A protein surface that mixes exposed hydrophobic side chains with acidic ones poses a double problem: a binder must cover the greasy part while leaving the charges with water or suitable partners. The site considered here, on trafficking protein particle complex subunit 2-like protein from Dictyostelium discoideum, presented this mixture along a helical face and a neighbouring strand and loop.

The target sequence was: MKKIVCVAIVGKGNNPLFIQDFSSSITDENKLKLHYIVHCSLDIIEDKPGSNKKLPSDMYLGLLYPTEDYKVYGYLTNTKIKFIIVVLDTSDIKDSDLKLFFKRLQTLFINTTSNPFYKPNSKVESKKFLQEVTNLVPSL

The starting binder was a nanobody: QLQLVESGGGLVQAGGSMRLSCAASGTGIIMAAGWHRQAPGKQRELVAKISRGRIDYDDSVKGRFTISRDNTKNTVYLQMNSLKVEDTAVYYCAAMARGSTFKLYWGQGTQVTVSS

The two are predicted to dock like this:
């Protein structure tokens, strides 16, 4: 039913800011696999042309890589925040839908991190943010 | 296909040190690797993982354990210092390798027993 298995947001220093699984029956082994998937994604993003340079705008990276069961997509902000989504491999998703999803996810992230009491580059632990992401996931 | 073989386990006294090795053979490029452990009756838990861009440790082992890799030997290491009885477990190597797709592989495990 849900195409998205995991949403991860990683800071400029490759520090996790948010990671949430959305699979209704995820096993402990699959949770471990998702952590490896997010970890590998950071290296793939680093290898993309221009990723180490000052970017004029945010960049949809498209498919980072496929796994046996999943496809992994990336988005890099001009401030070097990394957005990663893991979707079921059998999903048929258009790039336009993925771009829109990332832009909406980024808007949610900007809104929650613009709070004056949010410590920059720290974990996002807002229940409101988690609920907003949870409501966004089915739109894909 | 990648095969992972752990070695270096055994019996050690509390406060001691031990080095685990995970030799990888076969095809595929290791993108990330890690060590996990499972005590009797408990679920397998992450100990440490390593990729080019990041190393992560479980809080229970920070400052005592060091993960590293030697790409020339295609081997991943776990240096374990200041061992505690609570570290007793079967230790498993895992690696995410790139081929036509990315796939996670597991070794068969090596026993580490820490006696007081």
């Amino acid at each position: 039913m849900k195409k998205i298995v995991c949403v991860a947001i990683v800071g400029k220093g490759n520090n996790p800011l948010f990671i949430q699984d959305f699979s209704s029956s995820i096993t402990d082994e699959n949770k471990l696999k998702l952590h490896y998937i997010v970890h590998c994604s950071l290296d793939i993003i680093e290898d993309k042309p221009g990723s180490n340079k000052k970017l004029p705008s945010d960049m949809y990276l498209g498919l980072l890589y496929p796994t046996e069961d999943y496809k992994v997509y990336g988005y890099l902000t001009n401030t070097k925040i990394k957005f990663i989504i893991v979707v079921l491999d059998t999903s048929d998703i258009k790039d336009s839908d993925l771009k829109l999803f990332f832009k909406r996810l980024q808007t949610l992230f900007i809104n929650t991190t613009s709070n004056p009491f949010y410590k920059p580059n720290s974990k996002v632990e807002s229940k409101k943010f988690l609920q907003e992401v949870t409501n966004l996931v089915p739109s894909l | 296909q990648l095969q992972l073989v752990e070695s270096g386990g055994g019996l050690v006294q509390a406060g001691g040190s031990m080095r685990l090795s995970c030799a990888a053979s076969g095809t595929g490029i290791i993108m990330a690797a890690g060590w996990h452990r499972q005590a009797p009756g408990k679920q397998r838990e992450l100990v440490a993982k390593i990729s080019r861009g990041r190393i992560d440790y479980d809080d229970s082992v920070k400052g005592r354990f060091t993960i590293s890799r030697d790409n020339t030997k295609n081997t991943v290491y776990l240096q374990m210092n200041s061992l505690k009885v609570e570290d007793t477990a079967v230790y498993y190597c895992a690696a995410m390798a790139r081929g036509s797709t990315f796939k996670l592989y597991w070794g068969q495990g090596t026993q580490v027993t820490v006696s007081s």

All structures and outcomes were computed from models of the interface, and none was measured. Residues are numbered sequentially along each chain, without an antibody numbering scheme.

At the start, the binder's CDR2 loop lay against target H39, D43 and D47. CDR3 stretched from target Y36 and C40 to Y65 through E68, while the framework met target D28, L32 and Y36.

The first variant, R52N+F102R, was predicted to bind far more weakly than the start. Binder N52 lost the salt bridge to target D47. Binder R102 abandoned target C40, I44, Y65 and P66 and paired with D69, and the pose shifted. Either loss could have mattered.

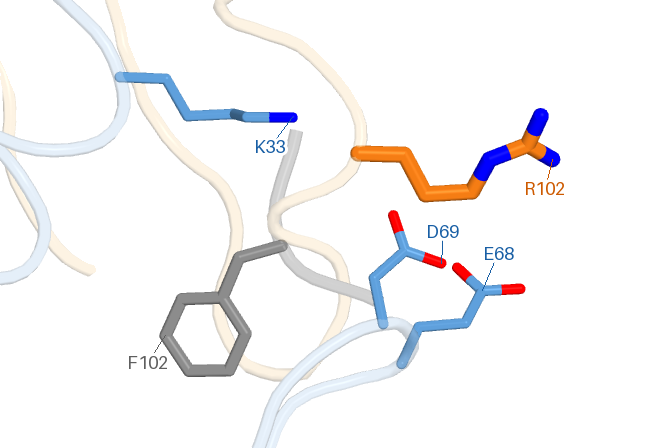
F102R near target K33, E68 and D69, with the old binder overlaid on the new pose (old side chain gray, new orange, target blue). Only one of the repeated predictions is pictured each time, with dashes for its possible hydrogen bonds; the text goes by what most predictions agree on, which may be fewer bonds.

R98L+S100Y+L104Q also ranked far lower than the start. Binder L104 had rested against target K33 and Y36, whereas R98 and S100 had only grazed the target. The variant could not be placed reliably, so no new contacts were available to explain the result.

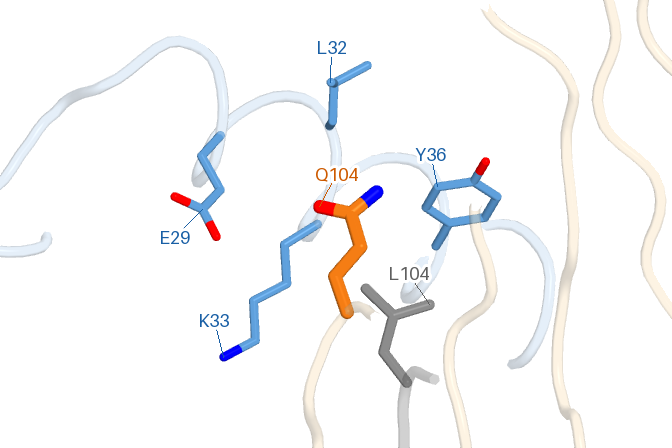
L104Q with target E29, L32, K33 and Y36.

With A32V+R54I, predicted affinity rose. Binder V32 reached target Y36, H39 and C40, where alanine had made little contact. Binder I54 gave up a hydrogen bond to the backbone of target N14 but lay against N14, H39 and L42. Better nonpolar coverage of the helix probably helped, and both changes were carried forward.

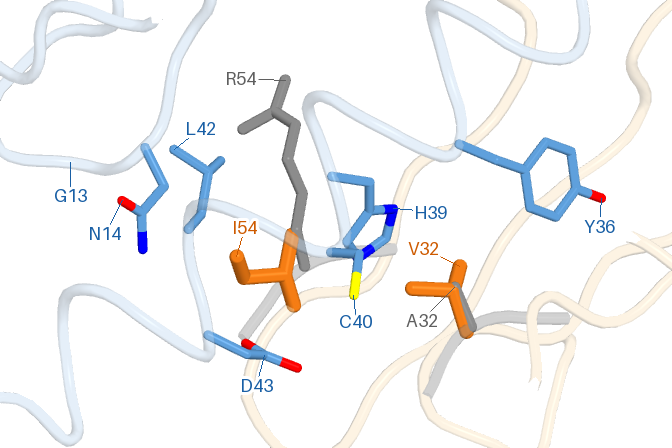
A32V+R54I with target N14, Y36, H39, C40 and L42.

A33Y+M96V ranked lower than the best design so far. Binder Y33, despite its size, still only brushed target Y36. The shorter binder V96 lost target I37, and binder M31 and V32 lost target C40, suggesting a less well filled interface.

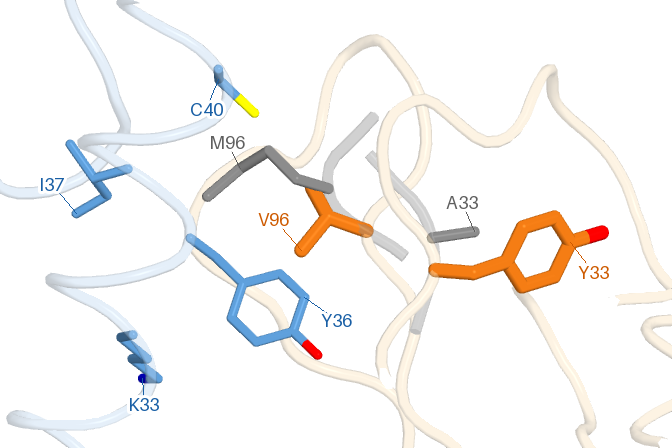
A33Y+M96V beside target K33, Y36, I37 and C40.

G53R+T101V was predicted to bind more tightly, and both changes were kept. Where glycine had offered almost nothing, binder R53 lay along target D43 and E46 and formed a salt bridge with D47, a natural match for this acidic stretch. Binder V101, shaped like threonine but lacking its hydroxyl, retained target P66 and T67 and added E68.

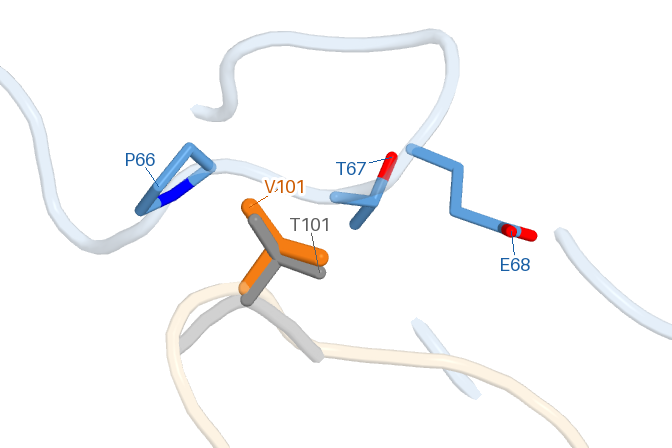
T101V with target P66, T67 and E68.

I54R+K103S left computed binding about the same and was not adopted. Binder R54 kept target H39 and L42 but lost N14, and binder S103 lost the salt bridge to target E68. New hydrogen bonds, including one from binder D56 to target H39, may have compensated.

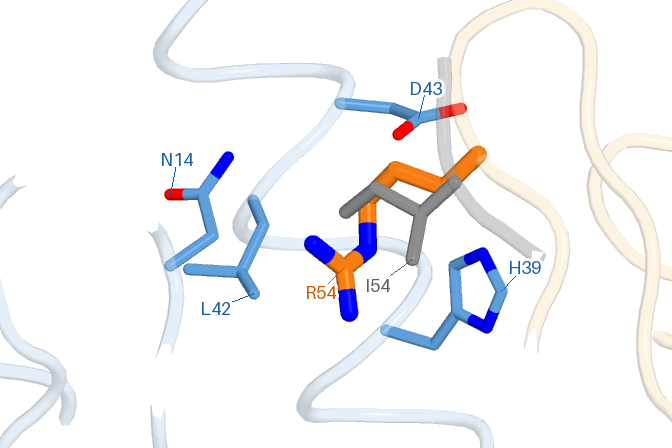
I54R among target N14, H39, L42 and D43.

Predicted affinity fell with I54T+A94I. Binder T54 hydrogen-bonded to target H39 but no longer reached L42, while binder I94 met target Y36 just as alanine had. Binder W106 also left target L32. The added polar contacts apparently did not repay the lost hydrophobic ones.

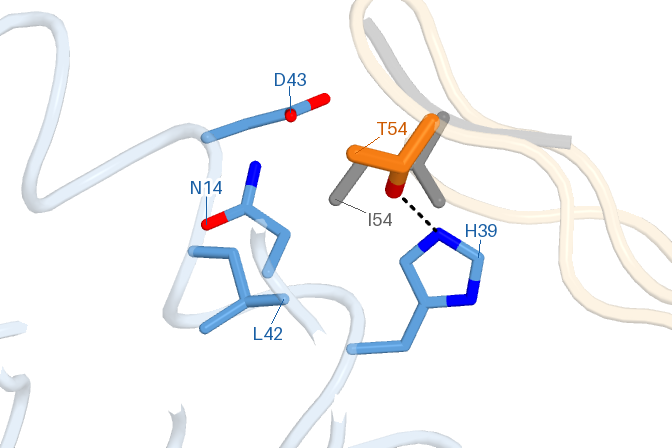
I54T among target N14, H39, L42 and D43.

M31L+F102P ranked about level with the best design so far, which stayed in place. Binder L31 still met target C40. Binder P102 kept target Y65 but lost C40, I44 and the backbone hydrogen bond to P66; proline has no amide hydrogen to donate. The contacts did not explain why these losses cost so little.

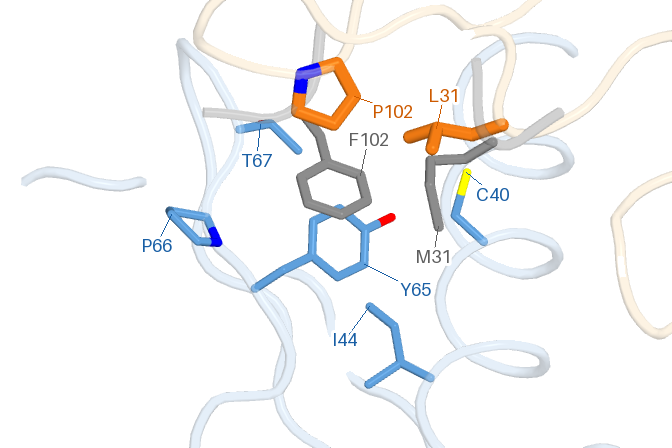
M31L+F102P with target C40, I44, Y65, P66 and T67.

For V32Y+I54R, computed binding went down. Binder Y32 lost target Y36, and binder R54 traded isoleucine's contacts for salt bridges with target D43 and E46. Binder S51 also let go of target H39. Since I54R had been tolerated earlier, the bulky tyrosine was the likelier cause, though neither change was tested alone.

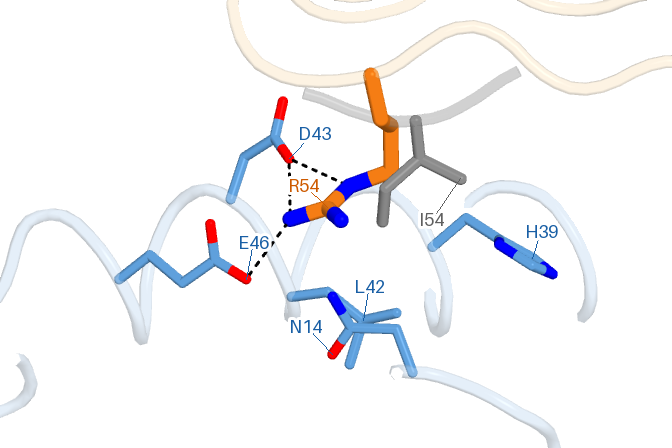
I54R with target N14, H39, L42, D43 and E46.

M96D+F102L was predicted to bind much more weakly. Binder D96 scarcely reached target Y36, and binder L102 moved from the phenylalanine's site to target I37 and Y70. A carboxylate is costly to strip of water, which probably made it a poor replacement for methionine on this nonpolar surface.

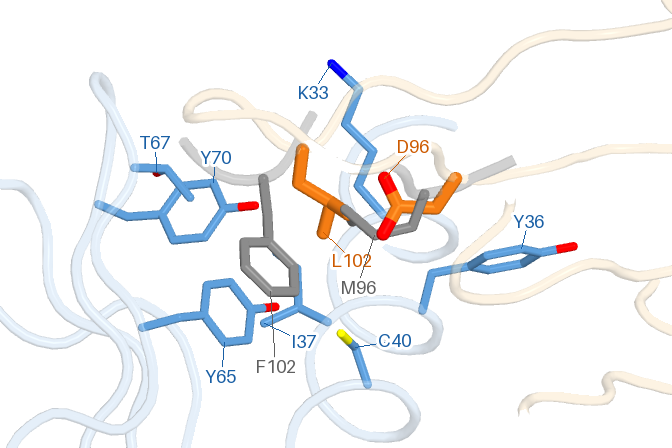
M96D+F102L near target Y36, I37, C40, Y65 and Y70.

A33M+M96F+S100P ranked higher and became the best design so far. Binder M96 had by then touched only target Y36, whereas F96 spanned Y36, I37, C40 and Y65, bridging helix and strand. Binder M33 and P100 remained marginal to the interface, and G34 lost its backbone hydrogen bond to target Y36. The ring offered a plausible explanation, but its contribution was not isolated.

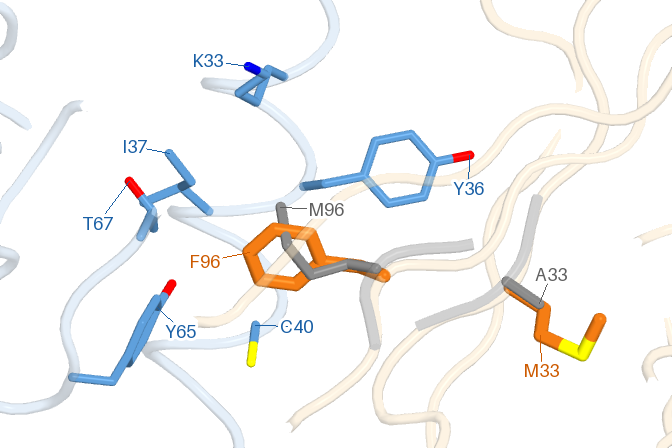
A33M+M96F near target Y36, I37, C40 and Y65.

P100S+F102P lowered predicted affinity. Binder S100 made no lasting contact, and P102 met target Y65 and T67 but lost C40, I44 and the hydrogen bond to P66. Binder F96 also lost target Y65, suggesting that the two phenylalanines had supported each other.

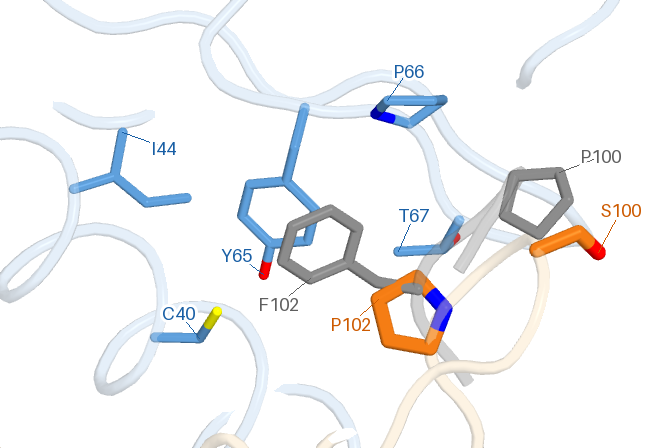
P100S+F102P with target C40, I44, Y65, P66 and T67.

With R53G+V101I+F102L, computed binding went down sharply. Removing binder R53 removed its salt bridge to target D47. Binder I101 held only target E68, and binder L102 lost target C40, I44 and P66. Contacts with the acidic and hydrophobic regions had thinned together.

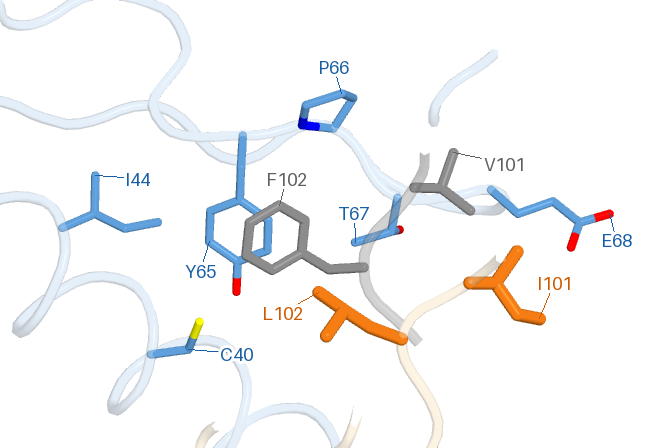
V101I+F102L with target C40, I44 and Y65 through E68.

S51R+F96E ranked far lower. Binder R51 gained a salt bridge to target D43 but gave up serine's hydrogen bonds to H39 and D43. Binder E96 merely skimmed target Y36 and Y65. As with aspartate, an acid here seemed unable to use the hydrophobic surface.

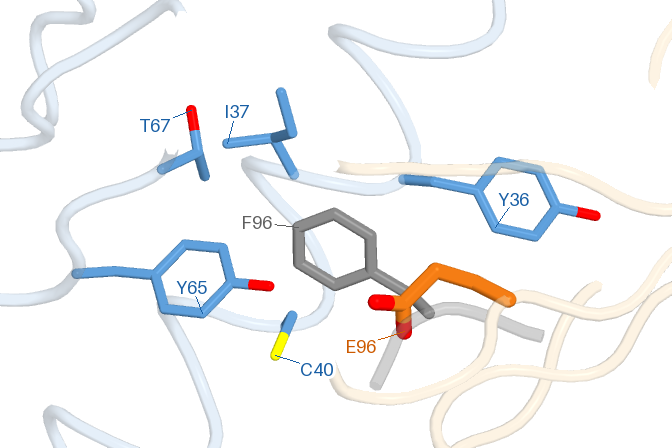
F96E with target Y36, I37, C40, Y65 and T67.

The variant M31L+V32I+V101T was predicted to bind more weakly. Binder I32 preserved valine's contacts, but L31 lost target I44 and drew away from C40. Binder T101 lost target P66 and T67. Even conservative changes could therefore loosen the modelled fit.

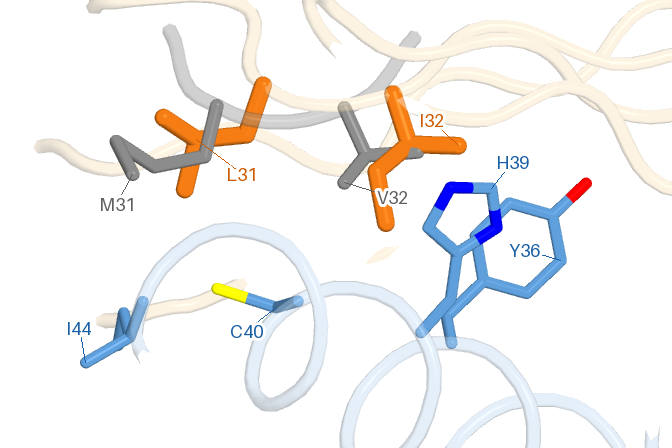
M31L+V32I beside target Y36, H39, C40 and I44.

Predicted affinity fell steeply with K49F+F102L. Binder L102 kept target C40, Y65 and the backbone hydrogen bond to P66, losing only I44. Binder F49 lost target Y36, while binder V32 and S51 lost target H39, so disruption along the helix may have contributed.

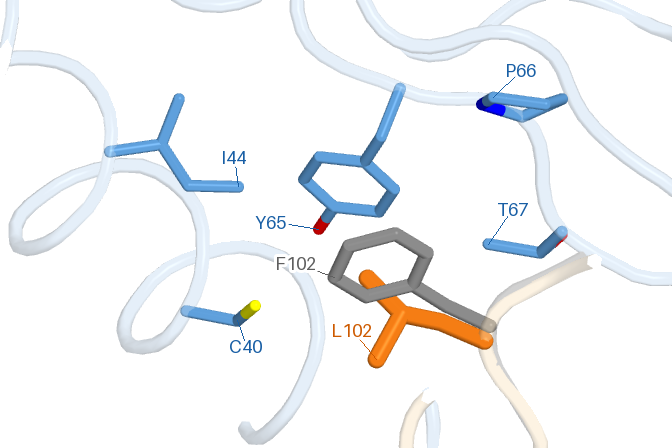
F102L with target C40, I44, Y65, P66 and T67.

G34N+F102V likewise ranked far lower. Binder N34 gained a hydrogen bond to target Y36, but binder H36 lost its own, and binder K49 lost contact with that ring. Binder V102 kept the backbone bond to target P66 without reaching C40 or I44. Preserving that bond was not enough in this variant.

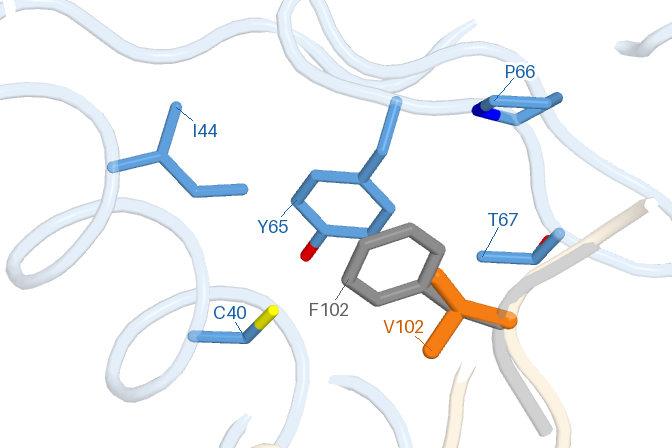
F102V with target C40, I44, Y65, P66 and T67.

M31L+V101T brought computed binding down. Binder L31 kept target C40 but lost I44, and binder T101 again held only target E68. This pair was thus unfavourable even without V32I, perhaps because methionine's reach and valine's nonpolar surface fitted better.

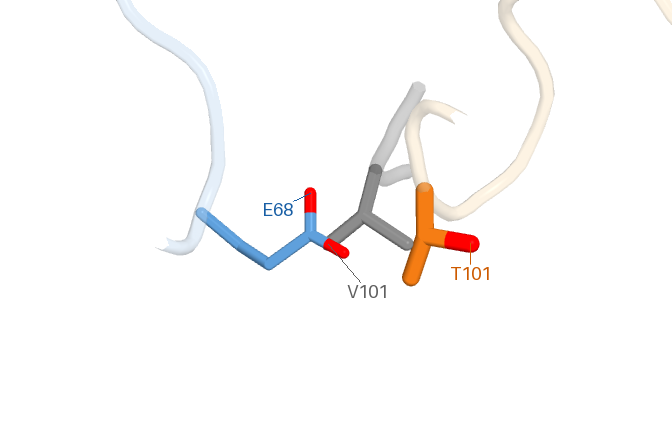
V101T beside target E68, with the old binder overlaid on the new pose.

The best design overall carried A32V+A33M+G53R+R54I+M96F+S100P+T101V. It ranked far higher than the start, and its interface was predicted with confidence.

Its sequence was: QLQLVESGGGLVQAGGSMRLSCAASGTGIIMVMGWHRQAPGKQRELVAKISRRIIDYDDSVKGRFTISRDNTKNTVYLQMNSLKVEDTAVYYCAAFARGPVFKLYWGQGTQVTVSS

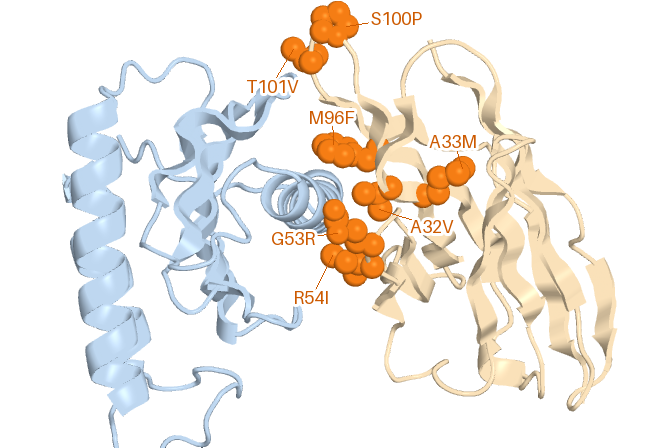
The final complex, with the target pale blue, the binder pale orange and side chains that differ from the start as orange spheres.

Taken together, the predictions favoured a hydrophobic centre with polar partners around it. Binder F96 and F102 covered target Y36, I37, C40, I44 and Y65, with F102 also bonding to the backbone of P66. Nonpolar side chains completed the cover: a long methionine at binder position 31, compact valines at 32 and 101, and isoleucine at 54, where arginine was tolerated in one combination. Binder S51 supplied a small hydrogen-bonding partner for target H39 and D43, and binder R52 and R53 supplied positive charge for target D47.

The predictions disfavoured variants with an acid at binder position 96 or extra bulk at 34 and 51, and those with an aromatic ring at 32 or 49. Replacing binder F102 accompanied a lower rank in every case except one proline variant. Because changes always came in groups, these preferences remained inferences, but new salt bridges repeatedly failed to rescue variants that uncovered the hydrophobic centre.